Designing a nanobody against a leucine-rich repeat protein from Emiliania huxleyi

The starting design is a nanobody whose three CDR loops sit against the C-terminal end of the target, a leucine-rich repeat domain-containing protein from Emiliania huxleyi. All structures and binding effects described here are computed predictions, not measurements.

Target sequence: MERWEGGEEEEEEGEEEGEEEEGPAYPIDEGGHALVPNGVIALEGGAFYECSTLTSITLPDSLTAIGDEAFNGCDYLTAVTLPDSLASISERAFGGCSALTSLTLPDSLTSGGGCRL

Starting nanobody: QVQLVESGGGLVQPGGSLRLSCAASGFTISSYFVGWFRQDPGKEREFVAALFELLGLYAYADSVKGRFTISRDNAKNTLYLQMNNPKPEDTAVYYCARNSPGTFSRDTDSADYWGQGTQVTVSS

Predicted structure:
């Protein structure tokens, strides 16, 4: 048995796979806009982590959760419309959003006269 | 019965430091977007800094970045503005503000309560 096939797939290694370019969880178009498809229930942690090209986003009415650091480091994101279905926003979701000029949380997160996460 | 009471203003020399405090009552600071604005006579109030720490949202006007730091002490229900390296153009009345539930904006439209203000004068 020419046992020598292992050498090529670990090639591999790591370099191109080790820190695979995940990029954003959803494509950002040439205008800096991303569309999260209808039916998505949760935005995963880090979904747009340090996505410096993101300037705007459309979130679906099905979305119930925004994961940890989902928009962390989105330096050019200026505003986000949060859907009414949203029930939770995780820690540091908007960390480093230095261009953000406004944000409105849905009523479900403001019961009792204040913000509840 | 919502109240915001600023303190800690006064005269400071350029390159010095000053810490403003905003004692809040009638609401829990951690449940709101809160921040600082400032105003010269005859001008509009301008945004200085805001925070909602749980979301990791800390925002600063470009004119104060790297010199001013907003913070809070939840046990004392108090908001702070640490002013390092103040400049003569930082001379103003500083106001603490609370935004309407669940809102953040860099303009004054989202603020539903204001303190009376505290004067900061940076000598020239």

Numbering runs sequentially along each chain, with no antibody scheme. Target residues are always marked as such, and all others are the binder's.

In CDR1, Ser31 and Tyr32 lie along target Gly113 to Cys115, and Phe33 rests on target Leu105. In CDR2, Phe52 meets target Cys115, Leu54 touches target Leu117, Leu55 nestles among target Ile89, Phe94 and Leu117, and Leu57 covers target Leu100. In CDR3, Gly102, Phe104 and Arg106 form backbone hydrogen bonds with target Leu105, Leu103 and Thr101, running alongside the target's short strand.

Each trial makes swaps in the best design so far, called the template, and is compared with it.

Trial 1. G102L with T103S — predicted call: worse. In CDR3, Leu102 keeps glycine's backbone bond to target Leu105 and adds packing against target Leu105, Asp107 and Thr110. Ser103 settles on target Thr104, which threonine only grazed, while Phe104 loses its packing on target Leu103. The added bulk may shift the loop, though either swap could be responsible.

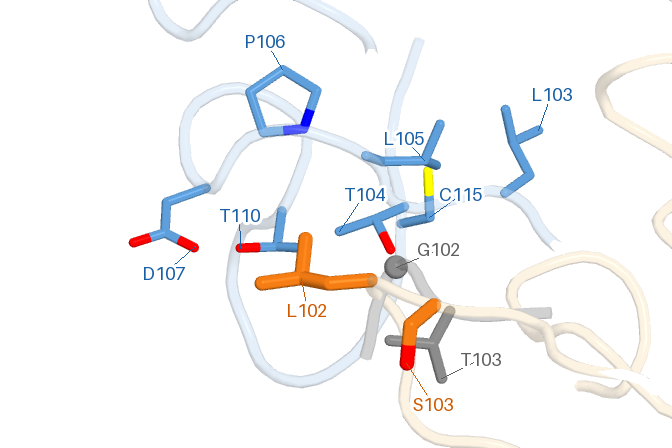
G102L and T103S near target Leu103, Thr104, Leu105, Asp107 and Thr110, with old side chains gray, new ones orange and target residues blue. Dashes in these pictures mark polar contacts in a single prediction; the discussion ignores those that don't recur across predictions.

Trial 2. Y32G and S105K in the binder: likely a poorer binder than the template. Tyr32 lies against target Gly113 and Gly114 and hydrogen-bonds to the backbone of the former, whereas glycine makes no lasting contact. Lys105, like serine, only brushes target Thr101 and Ser102. Losing the ring, which suits a flat stretch of exposed backbone, is the more plausible cause.

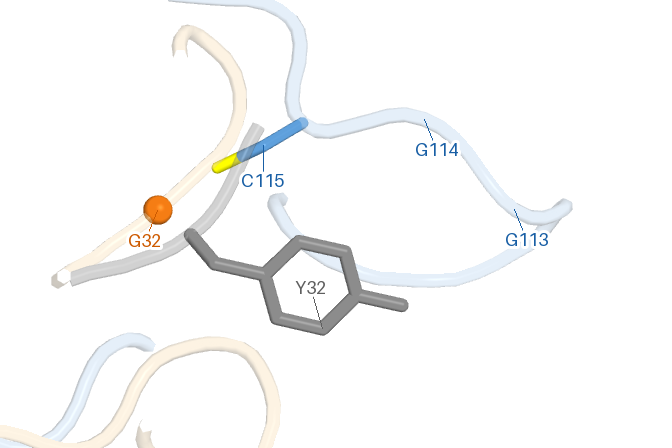
Y32G beside target Gly113, Gly114 and Cys115.

Trial 3. With L54D and G102Q, predicted binding weakens. Asp54 keeps the backbone bond to target Arg92 but gives up leucine's hydrophobic contact with target Leu117. Gln102 adds a hydrogen bond to target Asp107 and touches target Thr110, while Tyr32 slips off target Gly114. The new polar contact may not repay the cost of putting a charge beside a greasy patch.

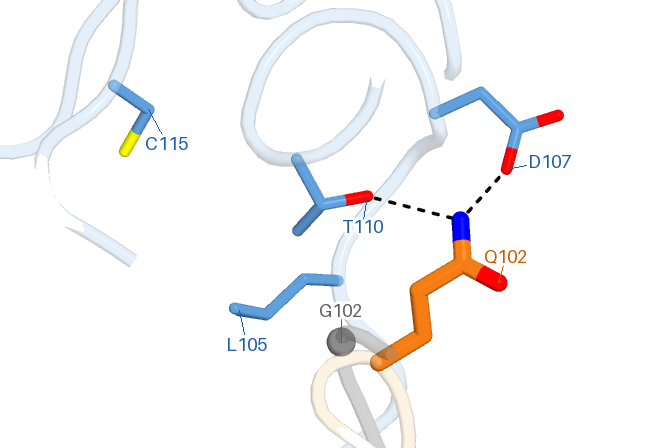
G102Q with target Leu105, Asp107, Thr110 and Cys115.

Trial 4. Modelled binding after F52V and F104V is much weaker. In the template, Phe52 rests on target Cys115 and Phe104 spreads over target Thr101 to Leu103. The variant has no reliable placement, so its contacts cannot be read. Valine probably leaves gaps where one or both rings sit.

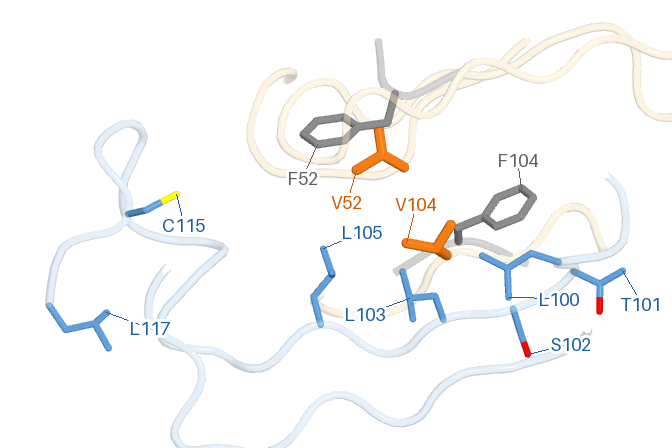
F52V and F104V with target Thr101, Ser102, Leu103 and Cys115.

Trial 5. All told, the L55I and G102I variant is predicted to bind the target far more weakly. Its position on the target is uncertain. Leu55 normally fills a hydrophobic hollow while bonding to the backbone of target Ala93 and Phe94. Isoleucine is just as greasy but branches next to the backbone, which could crowd either this hollow or the strand pairing at Gly102.

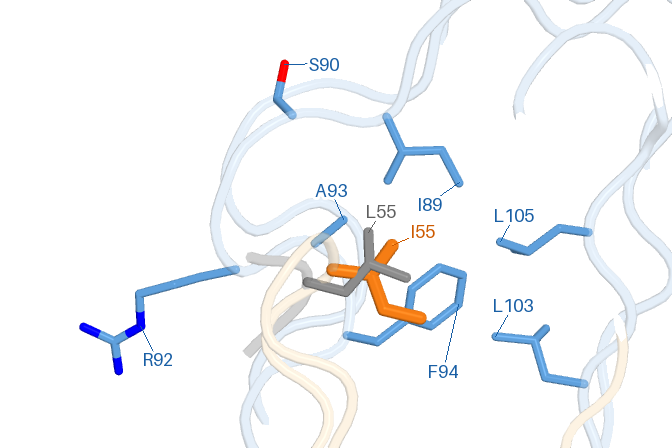
L55I among target Ile89, Arg92, Ala93 and Phe94.

Trial 6. L57K with G102M leaves the binder's predicted hold much looser than the template's. No trustworthy pose emerges. Lysine puts a charge where Leu57 covers target Leu100, and methionine needs room that Gly102 does not. Either could upset the fit.

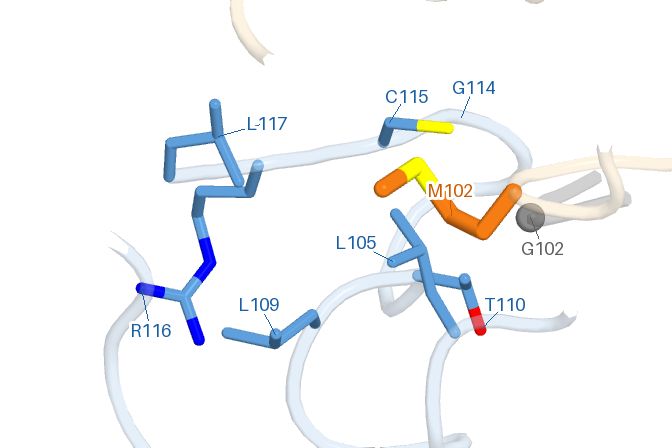
G102M, laid onto the earlier design's pose, near target Leu105, Thr110 and Cys115.

Trial 7. Y32L with S105P — predicted call: far worse. The variant cannot be placed with confidence. Leucine lacks the flat ring and hydroxyl that Tyr32 offers target Gly113 and Gly114. Ser105 hardly meets the target, but proline would constrain the backbone between Phe104 and Arg106, both of which pair with it.

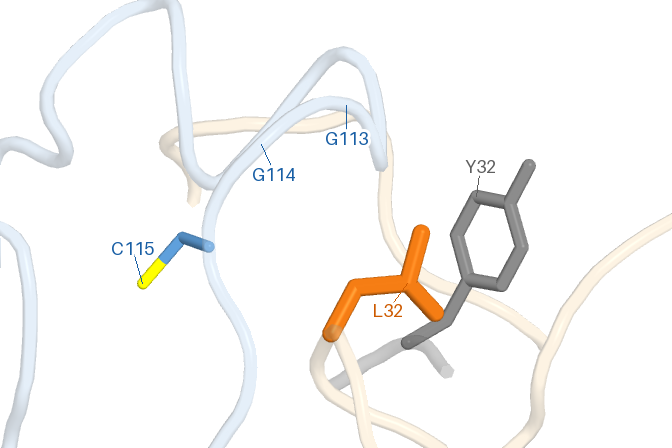
Y32L beside target Gly113, Gly114 and Cys115.

Trial 8. S31N and F33Y in the binder: likely a much poorer binder than the template. Asn31 keeps the backbone bond to target Cys115 but loses serine's packing on target Gly114. Tyr33 makes no stable contact where phenylalanine rested on target Leu105, perhaps because a hydroxyl suits that nonpolar surface poorly. A new contact between Leu57 and target Phe94 does not appear to compensate.

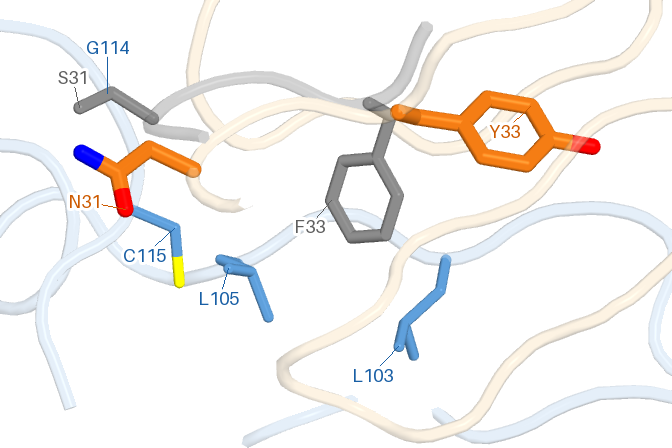
S31N and F33Y with target Leu103, Leu105, Gly114 and Cys115.

Trial 9. With L54F and P101I, predicted binding improves. Phe54 keeps leucine's contacts with target Arg92 and Leu117, and its broader ring also reaches target Ser90 and Glu91. Ile101 packs against target Thr110 and Gly114, where proline only skimmed the surface. Both seem to fill unused space, so neither can take sole credit. This design becomes the template.

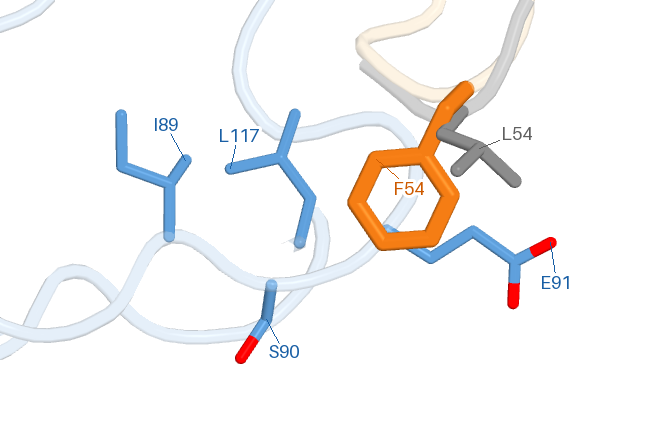
L54F with target Ile89, Ser90, Glu91 and Leu117.

Trial 10. Computed binding after S31D and T103G is much weaker. In this template Ser31 only grazes target Gly114 and Cys115, and aspartate does the same. Gly103, like threonine, makes little contact, while Phe104 loses its packing on target Leu103. These small changes do not explain so large a drop, although glycine might make CDR3 too flexible.

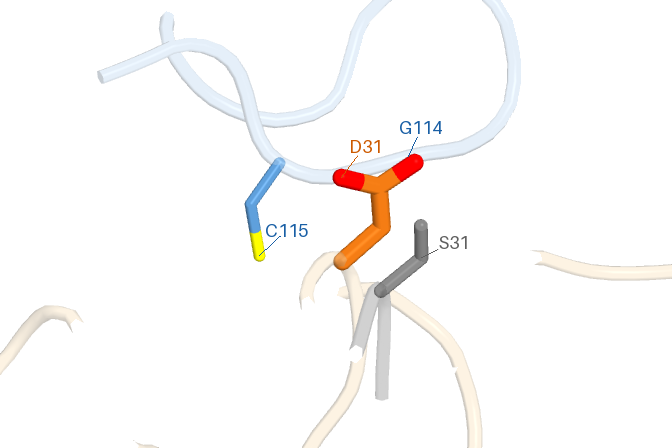
S31D beside target Gly114 and Cys115.

Trial 11. All told, the L57D and F104Y variant is expected to bind the target far more weakly. It finds no dependable pose. Aspartate brings a charge to the contact with target Leu100, and tyrosine adds a hydroxyl to the ring lying over target Thr101 to Leu103. Burying either polar group without a partner would be costly.

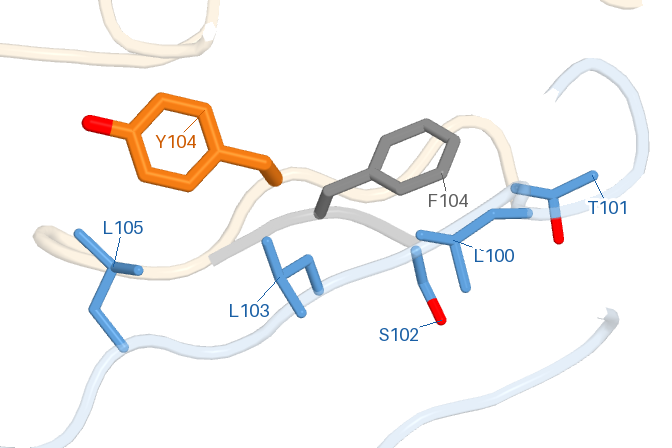
F104Y with target Leu100, Thr101, Ser102 and Leu103.

Trial 12. F33L with L55W leaves the modelled hold much looser than the template's. The variant's placement is unresolved. Leucine may fall short of target Leu103 and Leu105, both of which Phe33 covers in this template. Tryptophan may be too large for the hollow formed by target Ile89, Phe94 and Leu117.

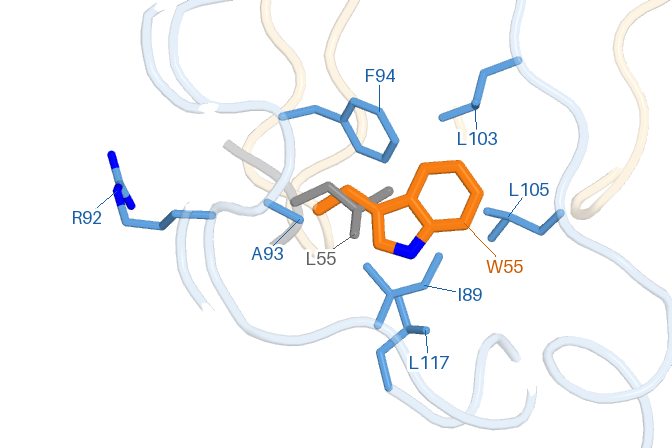
L55W, laid onto the earlier design's pose, among target Ile89, Phe94 and Leu117.

Trial 13. S31D with Y58H — predicted call: better. Asp31 now packs on target Gly114, while His58, like tyrosine, stays at the fringe of target Cys97 and Ser98. Elsewhere, Ile101 gains contact with target Cys115 and Phe104 with target Leu100, suggesting a slightly closer fit. Since S31D also appears in trial 10, the drop there more likely comes from T103G or the combination. Both swaps join the template.

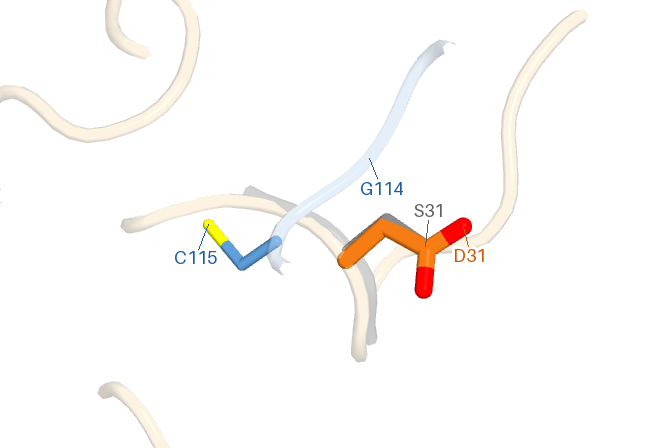
S31D next to target Gly114 and Cys115.

Trial 14. F54A and G56Q in the binder: likely a much poorer binder than the template. Ala54 retains only the contact with target Leu117, losing target Ser90, Glu91 and the backbone bond to target Arg92. Gln56, replacing a glycine with little contact, hydrogen-bonds to target Glu91 and leans on target Arg92. However, Leu55 loses its backbone bonds to target Ala93, Phe94 and Gly95, so CDR2 seems to have been unseated.

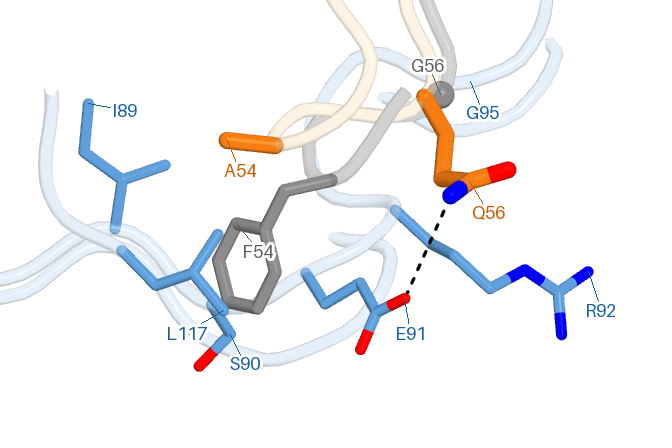
F54A and G56Q with target Ser90, Glu91, Arg92, Gly95 and Leu117.

Trial 15. With H58T and T103R, predicted binding holds steady. Thr58 remains at the edge of target Cys97 and Ser98, and Arg103 at the edge of target Leu103 and Thr104, like the residues they replace. Ala59 picks up a contact with target Ser98. Both positions seem to tolerate these quite different side chains, and the template is unchanged.

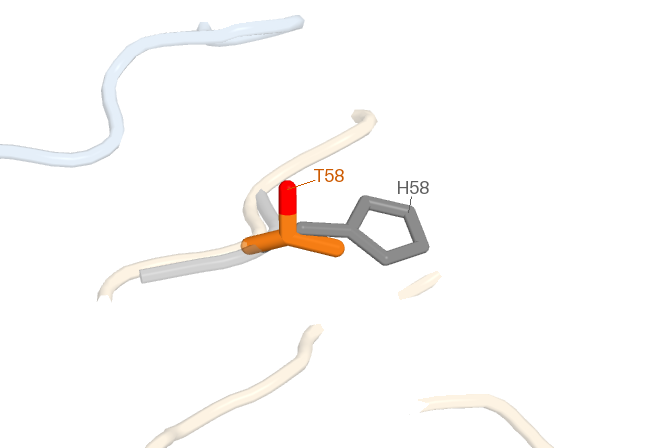
H58T, with no target residue close enough to be drawn.

Trial 16. Predicted binding after L55H and I101Y is much weaker. No convincing pose is found. Histidine puts a polar ring into Leu55's hydrophobic hollow, and tyrosine may overfill the space Ile101 occupies against target Thr110, Gly114 and Cys115. Every replacement of Leu55 so far fares badly, though always alongside another swap.

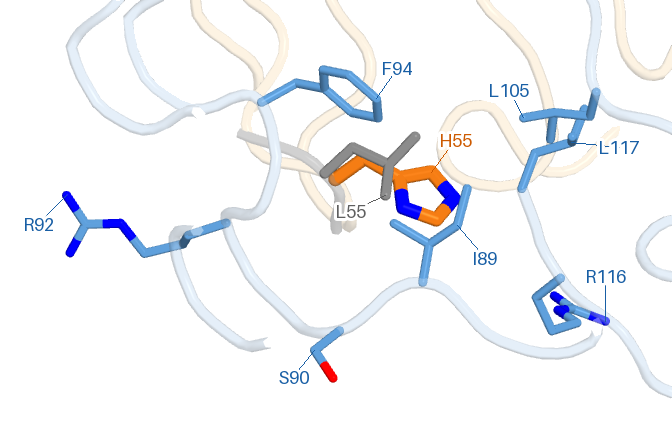
L55H among target Ile89, Phe94, Leu105 and Leu117.

Trial 17. All told, the F54V and R106W variant is predicted to bind the target far more weakly. Val54, like alanine earlier, touches only target Leu117 and loses the backbone bond to target Arg92. Trp106 keeps the contacts with target Leu100 and Thr101 but loses arginine's hydrogen bonds to the backbone of target Ser98 and Ala99. Arginine's long reach and multiple donors probably suit that loop better, though both swaps remove contacts.

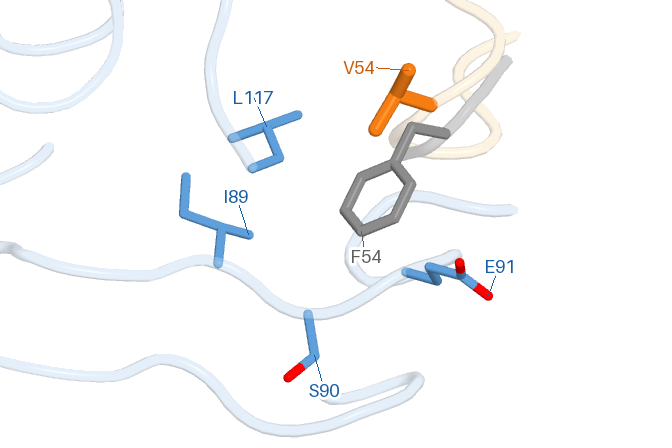
F54V with target Ile89, Ser90, Glu91 and Leu117.

Trial 18. N99F with T103H leaves the predicted hold tighter than the template's. His103 packs on target Thr104 and hydrogen-bonds to it, where threonine only brushed past. Phe99, like asparagine, has no lasting target contact, so any effect is probably indirect. The gain comes despite lost contacts between Leu55 and target Ala93, Ile101 and target Cys115, and Phe104 and target Leu103. Histidine offers the more visible explanation, but neither swap is tested alone. Both are kept.

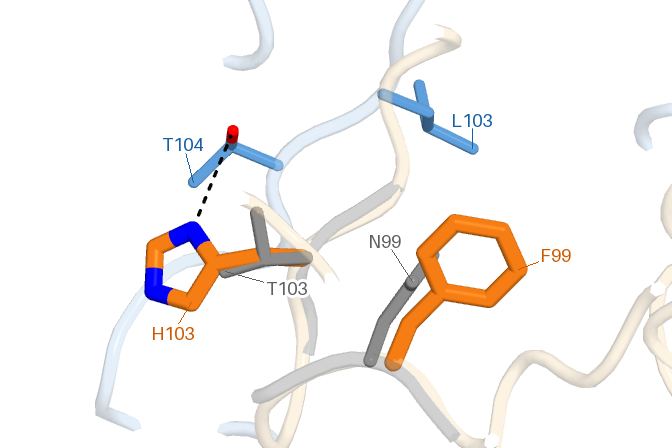
T103H and N99F with target Leu103 and Thr104.

The design from trial 18 is the best overall, carrying S31D, L54F, Y58H, N99F, P101I and T103H. It is predicted to bind far better than the start, with a confidently modelled interface.

Final nanobody: QVQLVESGGGLVQPGGSLRLSCAASGFTISDYFVGWFRQDPGKEREFVAALFEFLGLHAYADSVKGRFTISRDNAKNTLYLQMNNPKPEDTAVYYCARFSIGHFSRDTDSADYWGQGTQVTVSS

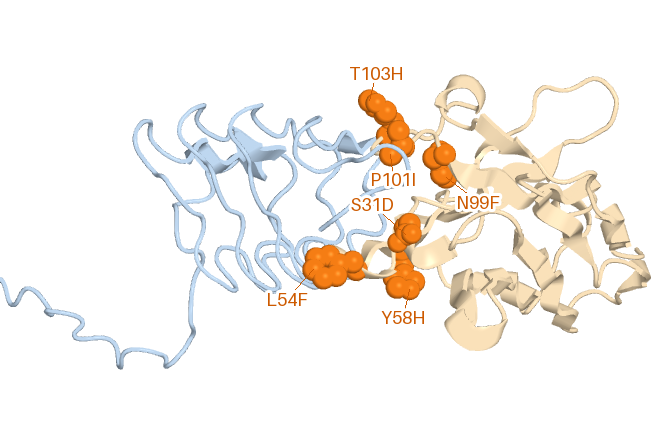
The whole final complex, with the target pale blue, the binder pale orange and side chains that differ from the start as orange spheres.

In the final model, Asp31 forms a salt bridge with target Arg116. Gly56 and His58 make backbone bonds to target Gly96, and the framework joins in through Tyr60 and Lys65 at target Ser98.

The predictions favor a binder that pairs with this target's exposed backbone and covers its hydrophobic patches with well-fitted side chains. Because the swaps come in pairs, the preferences at single positions are inferences. In CDR1, they favor Tyr32 against the target's glycines and a nonpolar Phe33 over target Leu103 and Leu105. In CDR2, they favor phenylalanine at 52 and 54, leucine in the hollow at 55, glycine at 56 and a hydrophobic residue at 57. In CDR3, they favor isoleucine at 101, glycine at 102, a hydrogen-bonding histidine at 103, phenylalanine at 104 and arginine at 106. Position 58 looks more forgiving.

The predictions disfavor shrinking the aromatic residues, adding charges or hydroxyls at hydrophobic contacts, reshaping Leu55 and putting a side chain at 102. Glycine at 103 and proline at 105 also look risky, since both could disturb the backbone pairing that CDR3 makes with the target.